Researcher: Which surface of the target, a PepSY domain-containing protein from Pseudomonas, does this 64-residue minibinder cover?

Target: MKNTLLILASTLLLGAAAHAQAACDATLVKDLIGKKFDAATEKDAKARAGADIVRSTLPGGMFVTKDGANINRLSIMVDEEGKIKSITCN

Starting binder: SPDEVLIDKKIAIEIFKVAYADKGLSDKEIEEKVDEFFRIMDAKYGITVSLDDFVASVLEFVNQ

Folding the sequences together gives this model.
Amino acid sequence: MKNTLLILASTLLLGAAAHAQAACDATLVKDLIGKKFDAATEKDAKARAGADIVRSTLPGGMFVTKDGANINRLSIMVDEEGKIKSITCN
Amino acid sequence: SPDEVLIDKKIAIEIFKVAYADKGLSDKEIEEKVDEFFRIMDAKYGITVSLDDFVASVLEFVNQ
Repeated sequence: MKNTLLILASTLLLGAAAHAQAACDATLVKDLIGKKFDAATEKDAKARAGADIVRSTLPGGMFVTKDGANINRLSIMVDEEGKIKSITCN
Repeated sequence: SPDEVLIDKKIAIEIFKVAYADKGLSDKEIEEKVDEFFRIMDAKYGITVSLDDFVASVLEFVNQ
């Protein structure tokens, strides 16, 4: 009885944490727009936005996927000057 | 990720060369078509698009 209740309570707490990871939030990293893109900035953006995956591309590119947009993926578009042009969760 | 392909400008130019093969466009004209296409696609889909929507969008753009 006590072990079952502890397992159920732990599962509910993990579920609440999983909700916090349900989608990335690019509004939390909007301050990075216009800054120089590098590996440290990429890692920072991924962590702050809560993204599972991060990727980047130069302007004039697009990603083609079987299933389209992924709300847990942070996509960073970098301009030809090496500055962050846009950041979205897709 | 193995489930995505980056279509950059260089690859898009080759796609559009095929799509316009019988139209006699110069390399410069093809490049201008690609630049306009990417601008439209960015506005409509952003950085990610499904394969089905990409193919349909290329065909729609070329037939205008």

Modeller: It covers the target strand from Gly61 to Thr65, pairing with its backbone from both sides, and reaches neighbours including Arg55, Thr57 and Met77. All structures and outcomes here are computed, with no measurement behind them.

Researcher: Take arginine in place of Lys9, histidine in place of Asp42 and leucine in place of Ile47. On the target, Lys9 grazes Gly60, Asp42 grazes Met77, and Ile47 rests against Thr57, Phe63, Ser75 and Met77. Would this give me a better predicted binder?

Modeller: Yes, a better one, and it becomes the running best. Arg9 hydrogen-bonds to the target backbone at Gly60, as does His42 at Gly61 while touching Pro59 and Met77. Leu47 trades packing against target Phe63 for Ile76. The added bonds may help, but the substitutions' effects cannot be separated here.

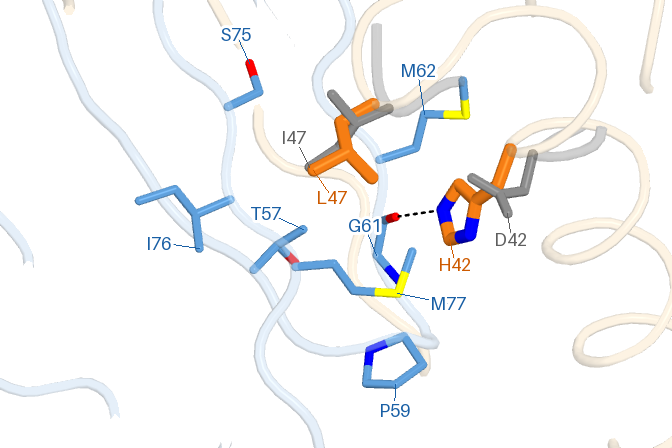
Leucine in place of Ile47 and histidine in place of Asp42 near target Pro59, Gly61 and Met77, with old side chains gray, new ones orange and target residues blue. Dashes in these pictures mark polar contacts in a single prediction; the text goes by what most predictions agree on, which may be fewer bonds.

Researcher: Could glutamine in place of His42 cost some modelled grip, given those contacts with target Pro59, Gly61 and Met77?

Modeller: Yes, the predicted grip loosens. Glutamine keeps the bond to target Gly61 but leaves Pro59 and Met77 for Met62, suggesting that the histidine ring supplies useful packing.

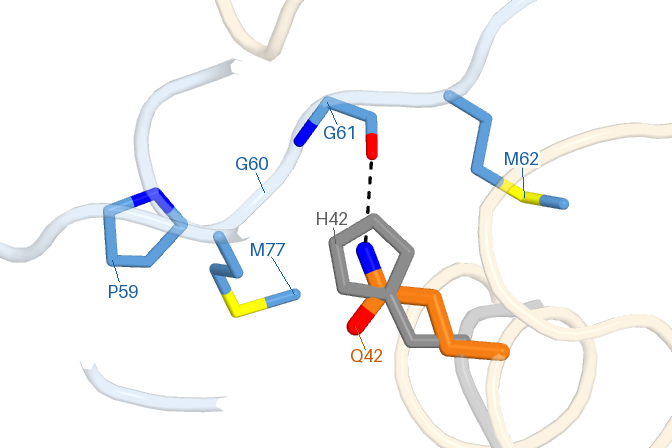
Glutamine in place of His42, near target Pro59, Gly61, Met62 and Met77.

Researcher: Ala12, in the binder's first helix, has no lasting target contact. Does methionine in its place raise, lower or preserve predicted binding?

Modeller: It raises predicted binding, so Met12 joins the running best. It makes no lasting target contact either, leaving the gain unexplained.

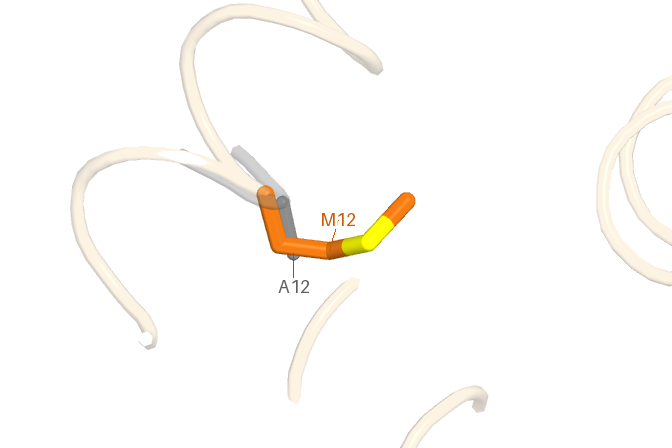
Methionine in place of Ala12, with no target residue close enough to show.

Researcher: Consider histidine in place of Phe38, isoleucine in place of Leu47 and tryptophan in place of Ser50. On the target, Phe38 covers Gly60 to Met62, Leu47 meets Thr57 and Ser75 to Met77, and Ser50 skims Val64 to Gly68. Does modelled binding survive intact?

Modeller: No, it is predicted to weaken greatly. His38 bonds to the target's Gly61 backbone but loses Met62, Ile47 swaps packing on target Thr57 for Phe63, and Trp50 touches target Gly68. The binder's Arg9 and His42 lose their hydrogen bonds to the target. Disruption around that glycine-rich stretch may be responsible, though no single substitution can be blamed.

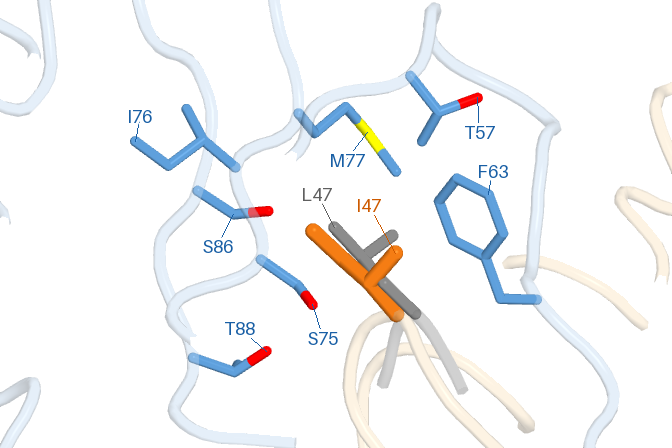
Isoleucine in place of Leu47, near target Thr57, Phe63, Ser75 and Met77.

Researcher: Leu6, on the binder's first strand, lies against target Gly61, Met62 and Phe63. Does phenylalanine in its place bring stronger predicted binding than the running best has?

Modeller: No, computed binding weakens sharply. The ring adds target Thr57, but the binder's Arg9, His42 and Tyr45 lose packing contacts. Its bulk may unsettle the surrounding fit.

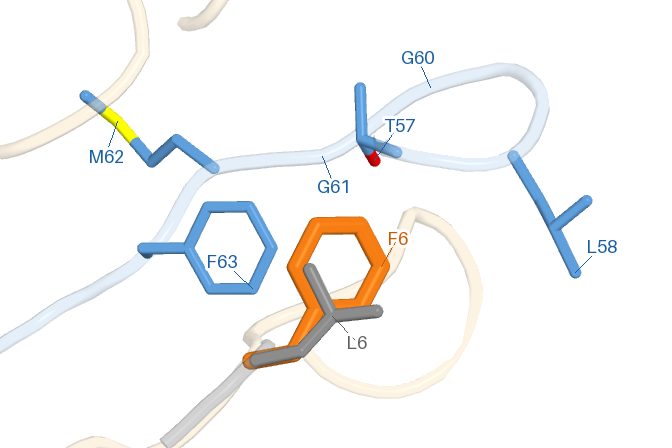
Phenylalanine in place of Leu6, near target Thr57, Gly61, Met62 and Phe63.

Researcher: Predict the consequence of tyrosine in place of Phe38, serine in place of Tyr45 and lysine in place of Thr48. On the target, Phe38 covers Gly60 to Met62, Tyr45 contacts Met62 and Asn90, and Thr48 hydrogen-bonds to Arg55 and Asn90 while touching Gly68 and Ala69.

Modeller: Probably much weaker engagement. The mutant cannot be placed reliably on the target, so its contacts are unknown. Lysine near target Arg55 might be repelled, but either accompanying substitution could matter too.

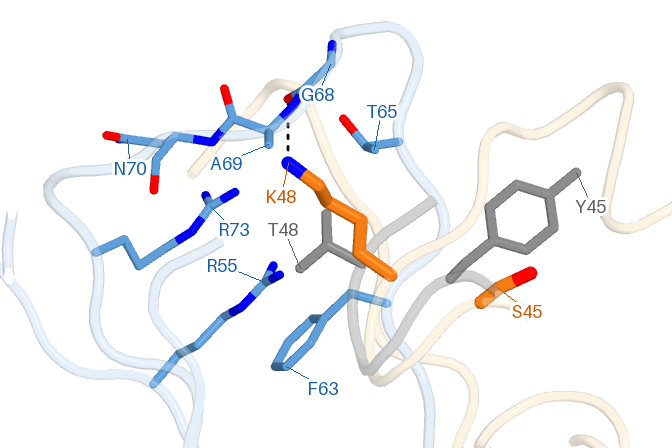
Lysine in place of Thr48 and serine in place of Tyr45, with target Arg55, Gly68, Ala69 and Arg73.

Researcher: Val49, on the binder's second strand, touches target Met62 and pairs with the backbone of Phe63 and Thr65. Would alanine in its place give me a better predicted binder?

Modeller: No, a roughly equivalent one, so valine stays. The backbone bonds persist, and the binder's Phe54 picks up target Met62 as some other contacts lapse. This position seems to work mainly through its backbone.

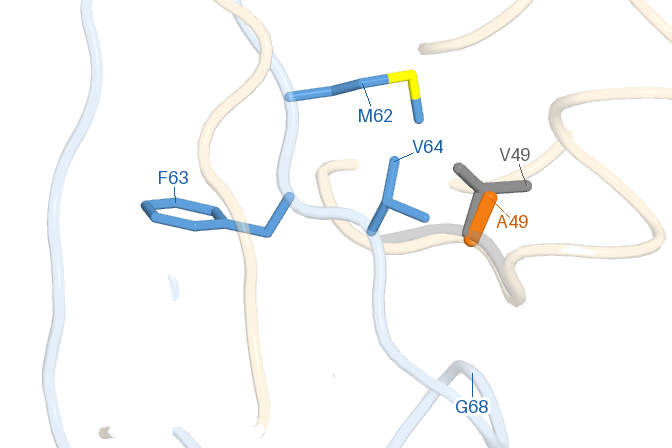
Alanine in place of Val49, near target Met62, Phe63 and Val64.

Researcher: Now take leucine in place of Val5, arginine in place of His42 and phenylalanine in place of Leu47. On the target, Val5 pairs with Val64, His42 contacts Pro59, Gly61 and Met77, and Leu47 sits against Thr57 and Ser75 to Met77. Could these cost modelled grip?

Modeller: Yes, the predicted grip loosens greatly. Leu5 keeps the pairing, and Phe47 exchanges target Ile76 for Thr88. Arg42 bonds to the target backbone at Pro59 and Gly61 but lacks histidine's packing. That echoes the glutamine mutant, although the other substitutions may contribute.

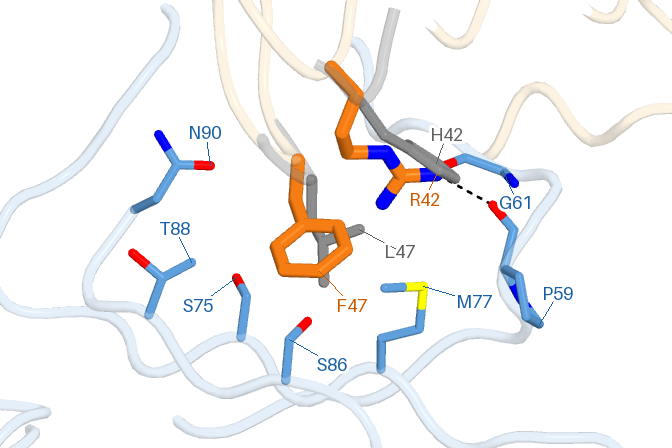
Phenylalanine in place of Leu47 and arginine in place of His42, near target Pro59, Gly61, Met77 and Thr88.

Researcher: Glu4, in a binder loop, forms salt bridges with target Arg55 and Arg73 and touches Phe63. Does tyrosine in its place raise, lower or preserve predicted binding?

Modeller: It lowers predicted binding considerably. Tyrosine leans on target Arg55 and Phe63 but has no charge to offer the arginines. The binder's Asp3 takes up a salt bridge with target Arg73, apparently without making up the loss.

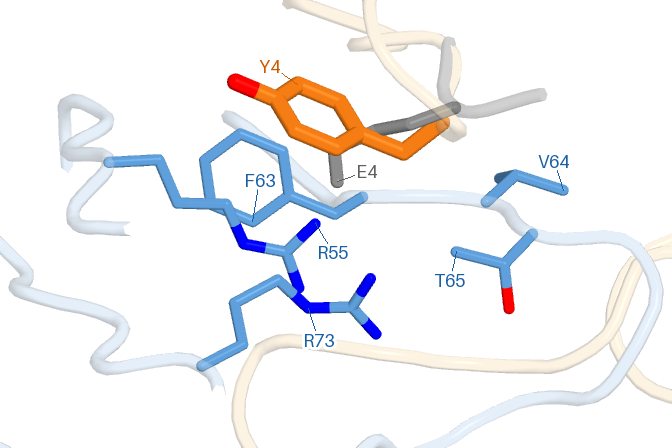
Tyrosine in place of Glu4, near target Arg55, Phe63 and Arg73.

Researcher: Does modelled binding survive serine in place of Asp8, lysine in place of Arg9 and histidine in place of Tyr45? On the target, Asp8 brushes Gly60 and Gly61, Arg9 holds Gly60, and Tyr45 touches Met62 while its backbone bonds to Asn90.

Modeller: No, it is expected to weaken a great deal. Ser8 and Lys9 keep their predecessors' contacts, while His45 retains target Asn90 but loses Met62. That small difference does not readily explain so large a drop.

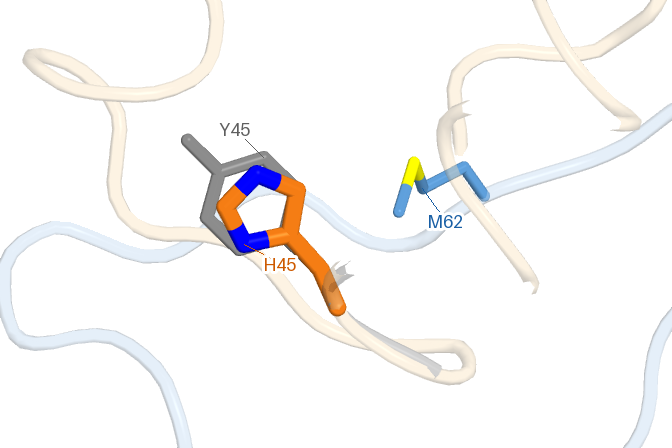
Histidine in place of Tyr45, beside target Met62.

Researcher: Does histidine in place of Leu6, which lies against target Gly61, Met62 and Phe63, bring stronger predicted binding than the running best has?

Modeller: Yes, stronger binding is predicted, and His6 is carried forward. It hydrogen-bonds to target Thr57 and nestles against Thr57 and Phe63. Phenylalanine also reaches that threonine, so the benefit plausibly comes from a smaller, polar ring that can bond to it.

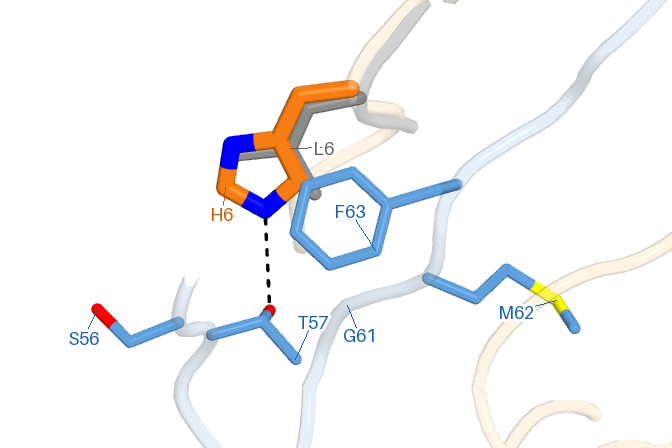
Histidine in place of Leu6, near target Thr57 and Phe63.

Researcher: Val58, in the binder's third helix, has no persistent target contact. What do you predict for isoleucine in its place?

Modeller: Probably no change in engagement, and valine stays. Isoleucine is chemically similar and likewise makes no persistent contact.

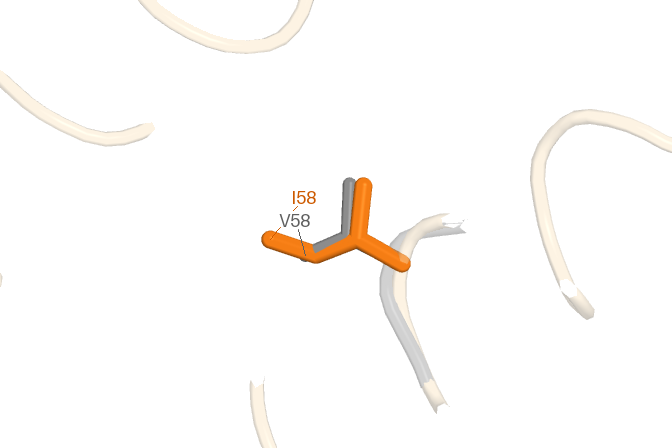
Isoleucine in place of Val58, with no target residue close enough to show.

Researcher: The binder's Arg9 touches target Gly60 and bonds to it backbone to backbone. Would lysine in its place, alone, give me a better predicted binder?

Modeller: No, an equivalent one, so arginine stays. Lysine preserves the charge and the contacts with target Gly60. This suggests that the earlier drop involving Lys9 owes more to the binder's Ser8, His45 or the combination.

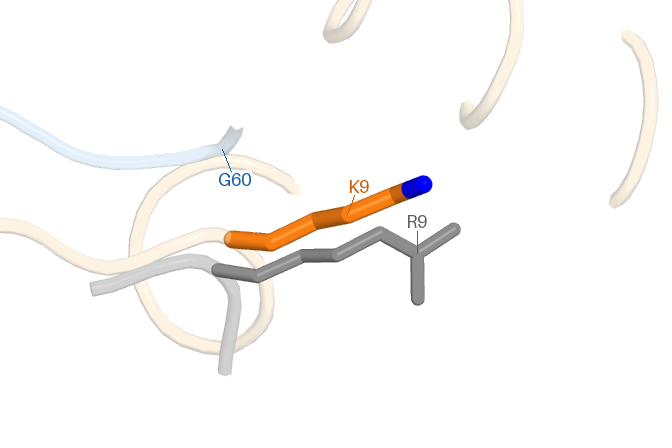
Lysine in place of Arg9, beside target Gly60.

Researcher: Could isoleucine in place of Val62, another third-helix binder residue without a regular target contact, cost some modelled grip?

Modeller: No, the predicted grip stays about as before, and the running best is unchanged. The extra carbon finds no regular partner on the target.

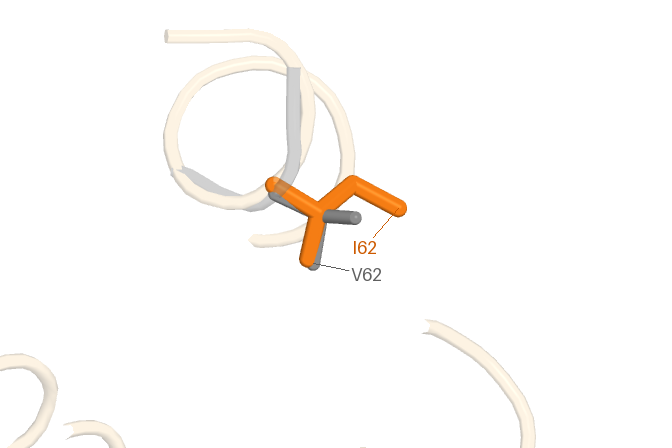
Isoleucine in place of Val62, with no target residue close enough to show.

Researcher: In the running best, Glu4 now forms its salt bridge with target Arg55 alone. Does histidine in its place raise, lower or preserve predicted binding?

Modeller: It lowers predicted binding steeply. His4 hydrogen-bonds to target Arg55 and touches Phe63, while the binder's Asp3 pairs with target Arg73. A mostly neutral ring seems a poor replacement for a negative charge.

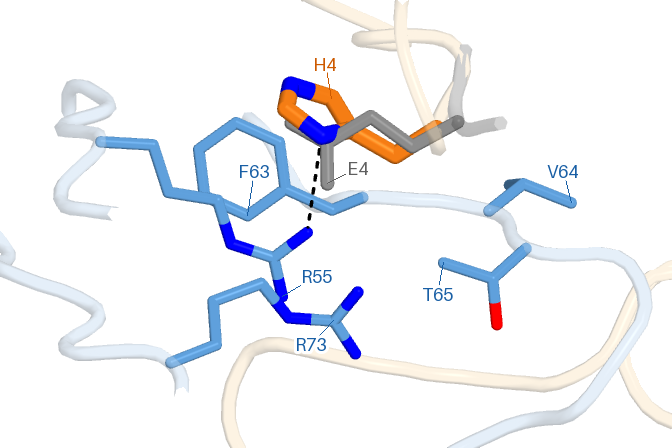
Histidine in place of Glu4, near target Arg55, Phe63 and Arg73.

Researcher: Does modelled binding survive proline in place of Glu4, that same partner of target Arg55?

Modeller: No, it is predicted to weaken severely. Proline rests against target Arg55, Phe63 and Thr65 without a salt bridge. Tyrosine, histidine and proline differ in shape, so their shared lack of negative charge is the likeliest cause.

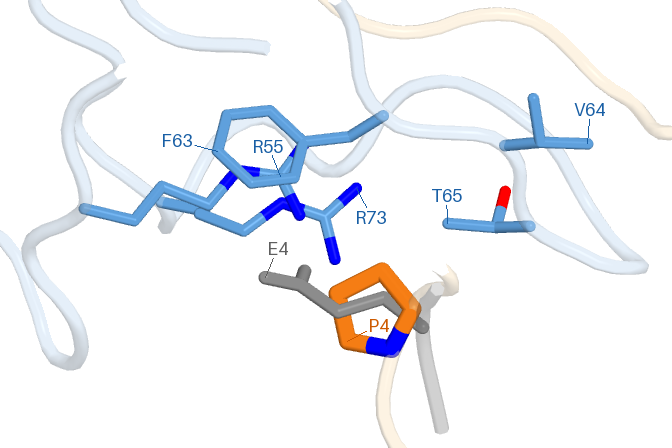
Proline in place of Glu4, near target Arg55, Phe63 and Thr65.

Researcher: Which design comes out best overall?

Modeller: The one carrying His6, Arg9, Met12, His42 and Leu47. It is predicted to bind far better than the starting design, with a confidently modelled interface.

Its sequence is: SPDEVHIDRKIMIEIFKVAYADKGLSDKEIEEKVDEFFRIMHAKYGLTVSLDDFVASVLEFVNQ

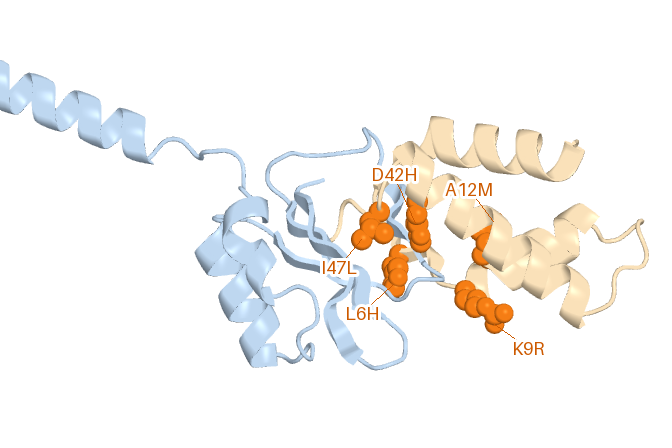
The whole final complex, with the target pale blue, the binder pale orange and side chains that differ from the start as orange spheres.

Researcher: What does this target want from a binder?

Modeller: The predictions favor backbone pairing along target Met62 to Thr65, supplied by the binder's Val5, Ile7, Leu47, Val49 and Leu51. Hydrophobic side chains surround that pairing: binder Phe38 and Met41 cover target Met62, binder Leu51 and Phe54 cover target Val64, and binder Leu47 lies against target Thr57 and Met77.

They also favor a negative charge at binder position 4, facing target Arg55, a compact hydrogen-bonding ring at 6 for target Thr57, and histidine at 42 to combine packing with a bond to target Gly61. Binder Thr48 supplies polar contacts to target Arg55 and Asn90, though it is never changed alone, and methionine at 12 helps for unclear reasons.

Binder positions 9, 49, 58 and 62 tolerate the modest substitutions seen here. The predictions argue against removing the charge at 4, placing phenylalanine at 6, or giving up the ring's packing at 42.